Target, a methylmalonyl-CoA epimerase sequence from Mycobacteriaceae: MTMLTVTAPATVDLEDLEQQTVSALADRLRDDHGCELTDSQPRPSEWGNEYQLAPTGRIIVDSHQNTLTVRLRDLAVDAHDLFVAVSSELEQQYDELSTEIG

Starting nanobody (VHH): QVQLQESGGGLVQAGGSLRLSCTVSGRIYSASALGWFRQAAGKGREFVAAMSGDGDRTYHTDSVKGRFTISKDSAKNTMYLQMNSLKPEDTAVYYCAHRFLNFGMPEESKYKNWGQGTQVTVSS

The predicted pose of the binder on its target:
Amino acid sequence: MTMLTVTAPATVDLEDLEQQTVSALADRLRDDHGCELTDSQPRPSEWGNEYQLAPTGRIIVDSHQNTLTVRLRDLAVDAHDLFVAVSSELEQQYDELSTEIG
Amino acid sequence: QVQLQESGGGLVQAGGSLRLSCTVSGRIYSASALGWFRQAAGKGREFVAAMSGDGDRTYHTDSVKGRFTISKDSAKNTMYLQMNSLKPEDTAVYYCAHRFLNFGMPEESKYKNWGQGTQVTVSS
């Protein structure tokens, strides 16, 4: 399963970065794939913060120290292309932020 | 980072009107929110109005409903607060603010990006 890993400097508010990342994904999912966030408040689980999409799917964000990991579940989309676009956007906005897609 | 700059504050007589502007630098996502808050001298900052990043959802606090209207011009990346029928109790420093994700739009602690504020003074 494809995962986006975002590593940020300690000066970056990680909650804000999570919300920015989810917002960027949500726009692209809506525009390109017809999927929308049903609630911008996440539901915590053993896998992290889960953001529900309609008609199906979830964005799952887990965080530890200065790193976020992002996964998509229950979606028939190529997560790699979405993560490339979002990672490019984030790297443009932050000088010392790094991303990895794996 | 999202940066915000307010303008349009000033002195106005009670019953008058004023339009505040908030110019936003950076991308505004549809799932985000832009808000107006105000702080009167000696008081805490309070929520006034907010809109989703796409402009489809708006919310106004009860004390300003029917008098204040939040709007945006997407071409200019600018949010407005049209304030009509102004009262002396509307006197405050007005701030625009941005948050990612728009659940609970009145919740001040979720807004991480703030302008410097603009003074609105309503004289009797």

The site on the target is largely helical, with E15, D16, Q19, Q20, V22, S23, A24, D27, R30, E89 and Q93 joined by strand residue Y51 and loop residues D13, L37, S40, Q41, P42 and Y94. Numbering runs sequentially along each chain and follows no antibody scheme. Every structure here, like every gain, loss or tie in binding, is computed rather than measured. Each candidate carries substitutions in the binder and is compared with the incumbent, the best design so far.

K110V replaces a CDR3 lysine that forms a salt bridge with target E15. The candidate is predicted to bind far more weakly and is set aside. No reliable pose emerges, but valine cannot pair with a carboxylate, so the missing charge is a plausible cause.

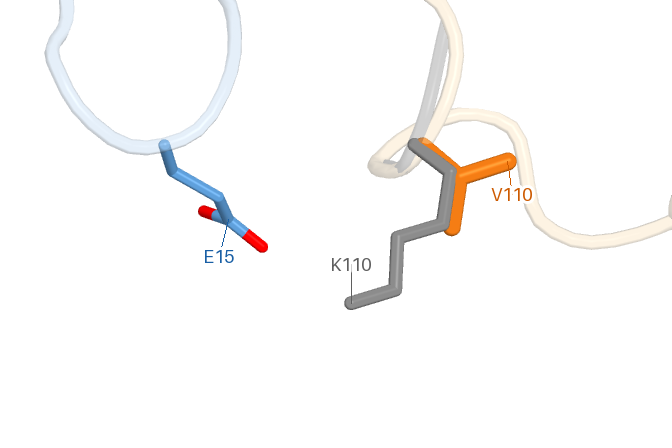
K110V laid onto the earlier pose beside target E15, with the old side chain gray, the new one orange and target residues blue. In every panel, a dashed line is a polar contact in that particular model; the description keeps to bonds found in a majority of the models.

D54E+L101F+F103V alters both CDR2 and CDR3. Binder D54 only grazes target R30, L101 rests against target Q19, V22, S23, S40 and Y51, and F103 lies on target S40 and Q41, with a backbone hydrogen bond to S40. A much weaker binder is expected, and its placement is uncertain. Crowding at 101 or lost surface at 103 could be responsible, though the effects cannot be separated.

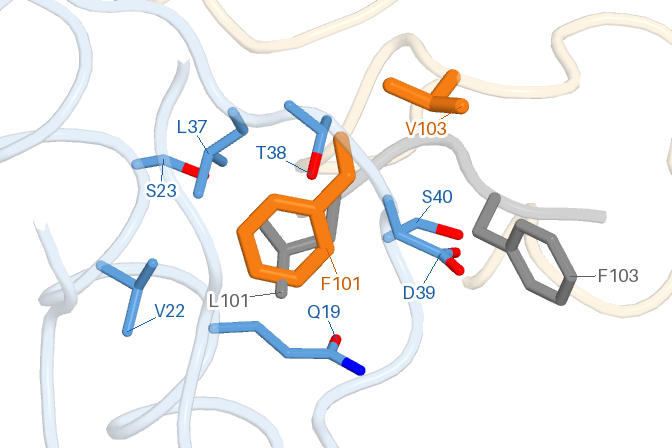
L101F and F103V with target Q19, V22, S23 and S40.

Y29R exchanges a CDR1 tyrosine that covers target S23, A24, D27 and E89 and hydrogen-bonds to E89. Predicted binding is far weaker, with no dependable pose. Although the nearby acids might seem to invite arginine, its flexible chain probably cannot stand in for the flat ring.

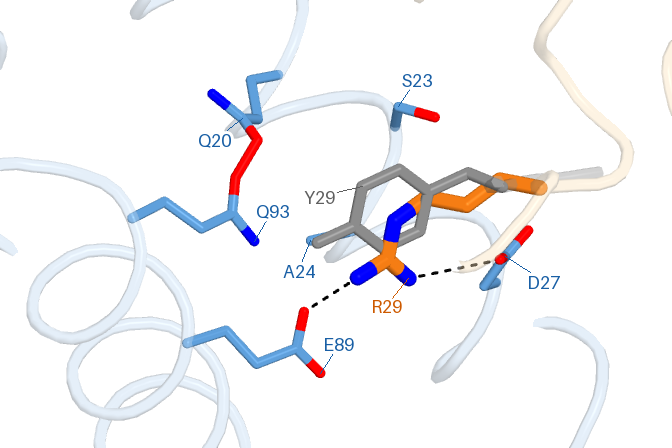
Y29R with target S23, A24, D27 and E89.

K112R keeps the charge of a CDR3 lysine that pairs with target D13 and leans on D16. This candidate is predicted to bind much more weakly, and the complex cannot be modelled with confidence. The broader guanidinium group may fit poorly where lysine sits.

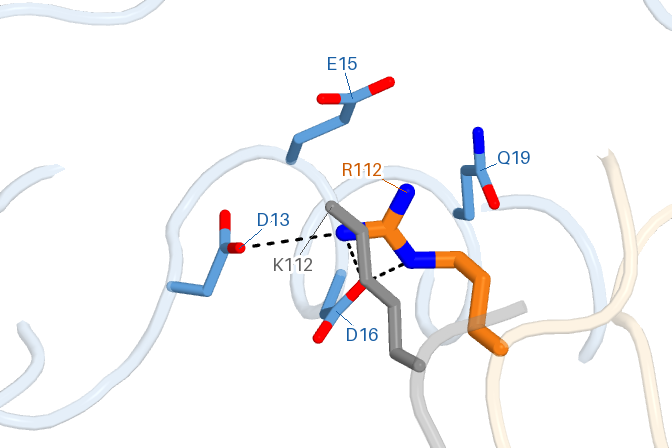
K112R with target D13, E15, D16 and Q19.

R27K changes a CDR1 arginine that forms salt bridges with target D27 and E89 but also approaches the positively charged target R28. It is expected to be a stronger binder and becomes the incumbent. The lysine retains only the E89 bridge and, in this model, stays clear of R28. Reduced repulsion is a tentative explanation.

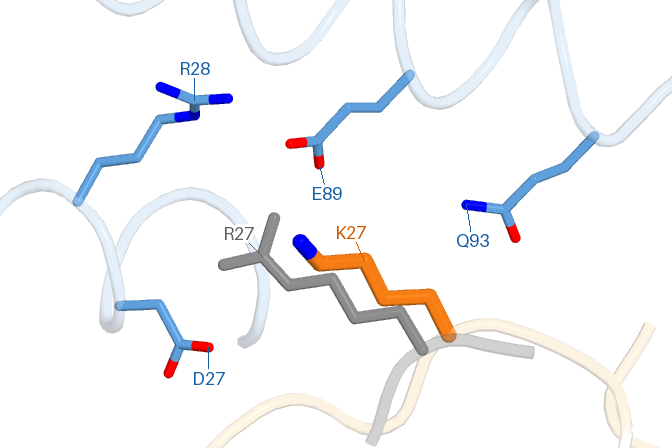
R27K with target D27, R28, E89 and Q93.

E107D shortens a CDR3 acid that has no persistent contact with the target. The candidate is predicted to bind more tightly, so the substitution is carried forward. The aspartate makes no steady contact either, but binder Q1 now meets target Y94, binder R99 hydrogen-bonds to target Q19, and binder F100 reaches target S23. An indirect effect on loop shape seems likely.

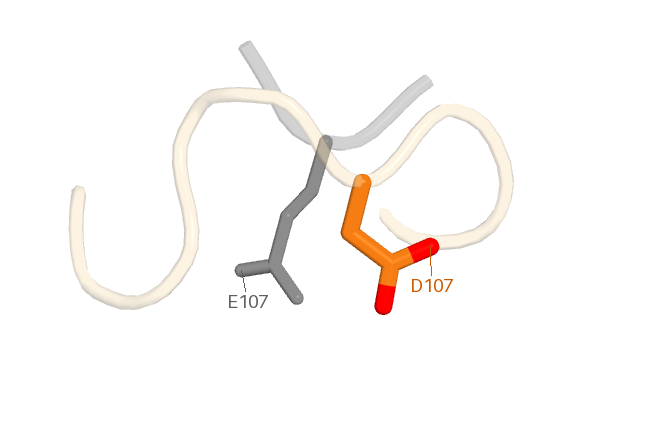
E107D, with no target residue near enough to be drawn.

F100Y adds a hydroxyl to the CDR3 ring lying over target D16, Q19, Q20 and S23. The result is expected to be a weaker binder and is not kept. Tyrosine still packs against D16, Q19 and Q20, while its contact with S23 becomes a backbone hydrogen bond. Binder A31 loses its own bond to S23 and binder Q1 leaves target Y94, although binder K27, which had drifted near target R28, moves away. A shift in seating may cost more than it gains in this background.

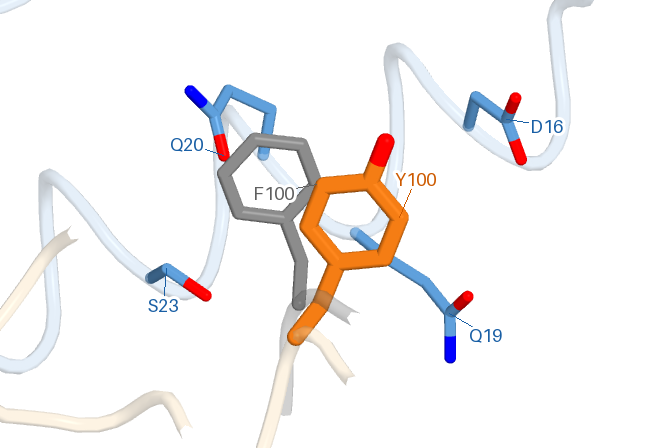
F100Y with target D16, Q19, Q20 and S23.

D54S+R57S+F100Y combines the same ring substitution with two in CDR2, where the incumbent's D54 and R57 form salt bridges with target R30 and D39, respectively. Tighter binding is predicted, and all three substitutions enter the incumbent. Neither serine holds a steady contact, and Y100 sits as in the previous candidate. Binder S30 gains a hydrogen bond to target D27, while binder A31 and L101 lose backbone bonds to target S23. Since F100Y alone was unfavorable, the gain appears to require one or both serines, but the contacts do not explain why giving up salt bridges helps.

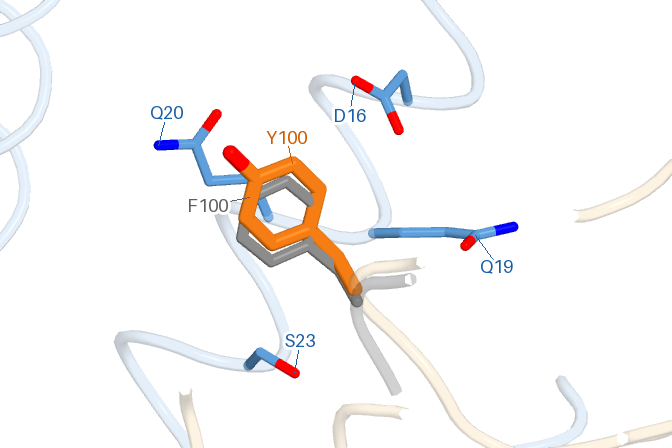
F100Y, from the combined candidate, with target D16, Q19, Q20 and S23.

G104D places an acid at a CDR3 glycine with no lasting target contact. Predicted binding is about the same, and the incumbent stays. The aspartate merely brushes target Q41, probably too lightly to matter.

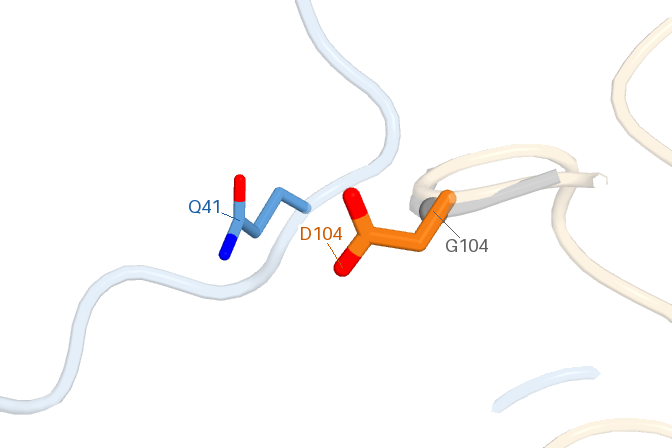
G104D with target Q41.

R99Y+F103N+K112N falls entirely within CDR3. In the incumbent, R99 hydrogen-bonds to target Q19, F103 spreads over target S40, Q41 and P42, and K112 pairs with target D13 and E15 while resting on D16. The candidate is expected to be a far weaker binder. It has no trustworthy pose, and the cause could be the loss of either positive charge, of the ring at 103, or of these together.

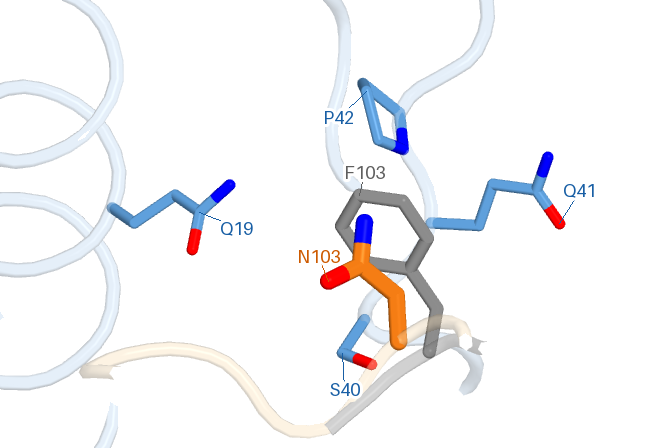
F103N laid onto the earlier pose, with target Q19, S40, Q41 and P42.

L101K puts a charge on the CDR3 side chain nestled among target Q19, V22, S40 and Y51. It is predicted to bind far more weakly, and no convincing complex forms in the model. This partly hydrophobic recess probably suits compact, nonpolar leucine better than a long chain whose tip must shed water.

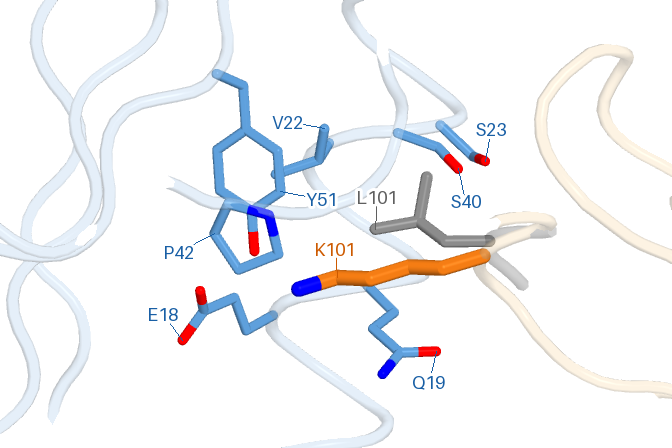
L101K laid onto the earlier pose, with target Q19, V22, S40 and Y51.

F103L swaps the CDR3 ring on target S40, Q41 and P42 for a smaller hydrophobic group. Much weaker binding is expected. Leucine preserves the backbone hydrogen bond to S40 but packs against D39 and S40, leaving Q41 and P42, and binder Q1 loses target Y94. The reach and flat face of phenylalanine seem to matter beyond hydrophobicity.

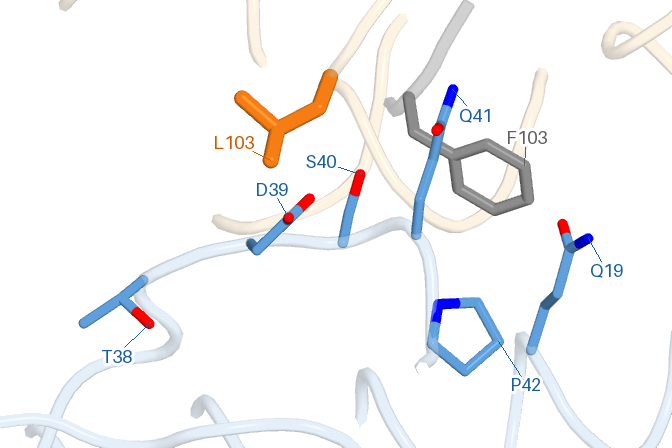
F103L with target D39, S40, Q41 and P42.

Y29H substitutes a smaller, more polar ring for the CDR1 tyrosine on target S23, A24, D27 and E89. The prediction is for a much weaker binder. Histidine hydrogen-bonds to S23 and E89 and still packs on S23, A24 and D27, but no longer on E89. Despite some gains elsewhere, binder Y100, L101 and K112 lose contact with target D16, Y51 and D13, respectively. The shorter ring may reseat the nanobody at the expense of CDR3.

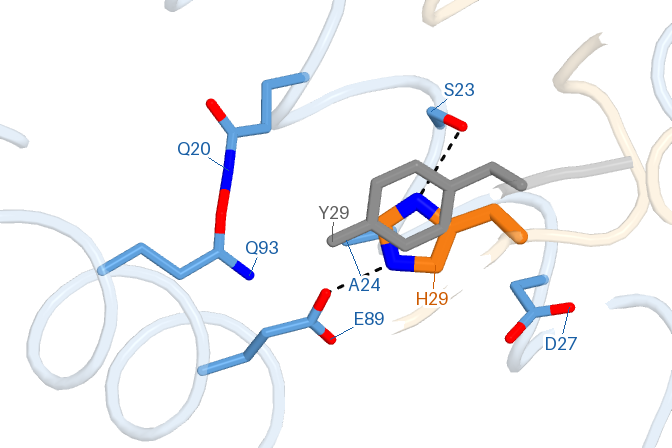
Y29H with target S23, A24, D27 and E89.

S30T+L101Q+F103H involves the CDR1 serine that hydrogen-bonds to target D27 and R30, the CDR3 leucine beside target V22 and Y51, and the CDR3 phenylalanine on target S40 to P42. This combination is predicted to bind far more weakly, and its pose is unresolved. Added polarity at 101 and 103 is a reasonable suspect, though no substitution can be singled out.

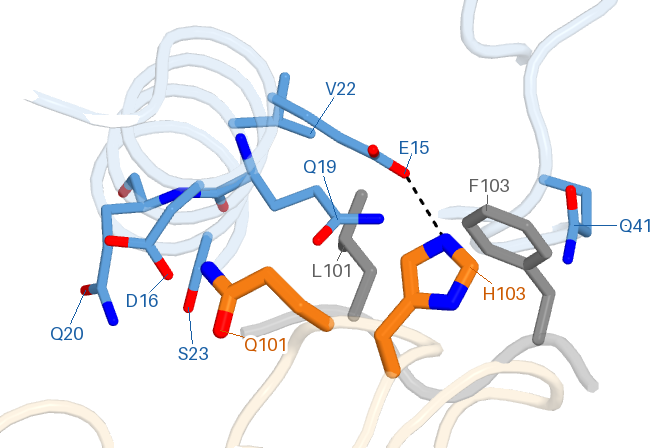
L101Q and F103H with target Q19, V22, S23 and Q41.

Y29F removes only the hydroxyl from the CDR1 tyrosine that hydrogen-bonds to target E89. The candidate is expected to be a much weaker binder. The ring stays on target S23, A24 and D27 but loses E89 altogether, and binder Q1 and K112 give up target Y94 and E15, respectively. Since histidine bonds to E89 and also fares poorly, the position appears to need tyrosine's size and hydroxyl together.

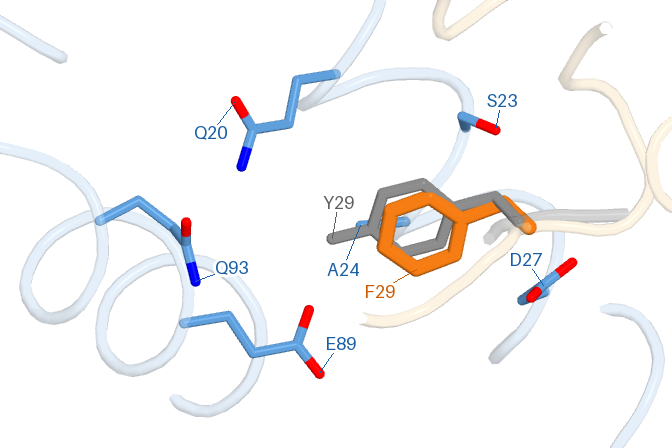
Y29F with target S23, A24, D27 and E89.

K27Y+Y100H+F103I changes a CDR1 lysine that by now only skims target D27 and E89, along with the CDR3 rings that cover target D16, Q19 and Q20 and target S40 to P42. Binding is predicted to be far weaker, without a credible pose. Lost packing at 103 would agree with F103L, but the other substitutions may contribute.

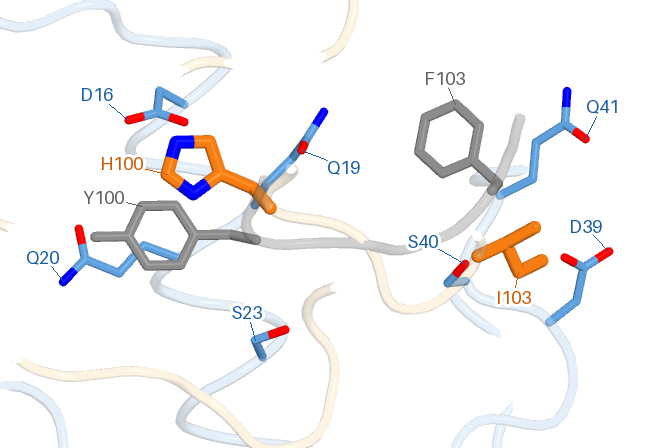
Y100H and F103I laid onto the earlier pose, with target D16, Q19, Q20, S40 and Q41.

Y29G deletes the CDR1 side chain that spans target S23, A24, D27 and E89. A far weaker binder is expected, and the model gives it no settled position. Glycine offers neither ring nor hydroxyl and may also loosen the loop.

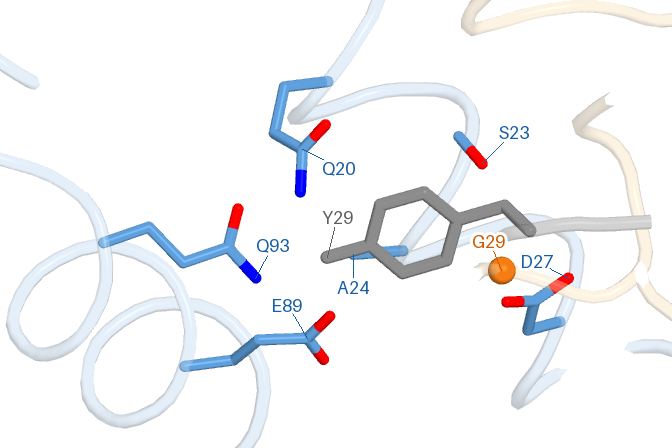
Y29G with target S23, A24, D27 and E89.

N102A trims a CDR3 asparagine that makes both backbone and side-chain hydrogen bonds with target S40. It is predicted to bind more weakly and is not adopted. Alanine has no steady contact, and binder L101 loses its packing on S40 and F103 its backbone bond there. New contacts elsewhere, including a salt bridge from binder K110 to target E15, apparently do not compensate. Asparagine probably holds this stretch of CDR3 against the target loop.

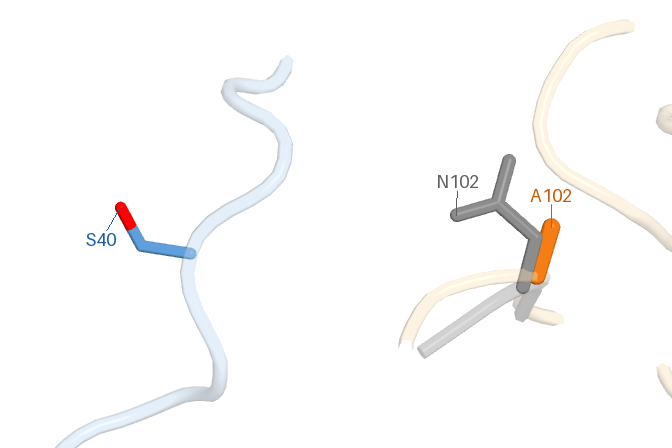
N102A with target S40.

The best design overall carries R27K+D54S+R57S+F100Y+E107D. It is predicted to bind far more tightly than the starting nanobody, and its interface is modelled with confidence.

Final nanobody: QVQLQESGGGLVQAGGSLRLSCTVSGKIYSASALGWFRQAAGKGREFVAAMSGSGDSTYHTDSVKGRFTISKDSAKNTMYLQMNSLKPEDTAVYYCAHRYLNFGMPDESKYKNWGQGTQVTVSS

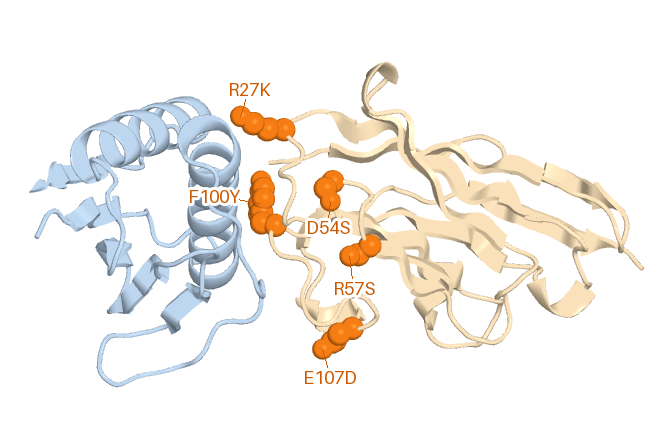
The final complex, with the target pale blue, the binder pale orange and side chains that differ from the start shown as orange spheres.

For this target, the predictions favor an interface carried by CDR1 and CDR3. In CDR1, they favor tyrosine at 29, covering target S23, A24 and D27 and bonding to E89, next to a serine at 30 that bonds to target D27 and R30. In CDR3, they favor a large aromatic at 100 over target D16, Q19 and Q20, leucine at 101 against target V22 and Y51, asparagine at 102 bonded to target S40, and phenylalanine at 103 reaching target Q41 and P42. Lysine at 112 suits target D13 and E15, and binder R99 adds a bond to target Q19. Lysine at 110 also appears worth keeping, although its salt bridge is absent from the final model.

The predicted gains come mainly from the margins: lysine at 27, aspartate at 107, and the CDR2 serines introduced with Y100. The predictions argue against replacing Y29, charging position 101, shrinking 102 or 103, or putting valine at 110. Even conservative exchanges such as Y29F and K112R are expected to weaken binding greatly.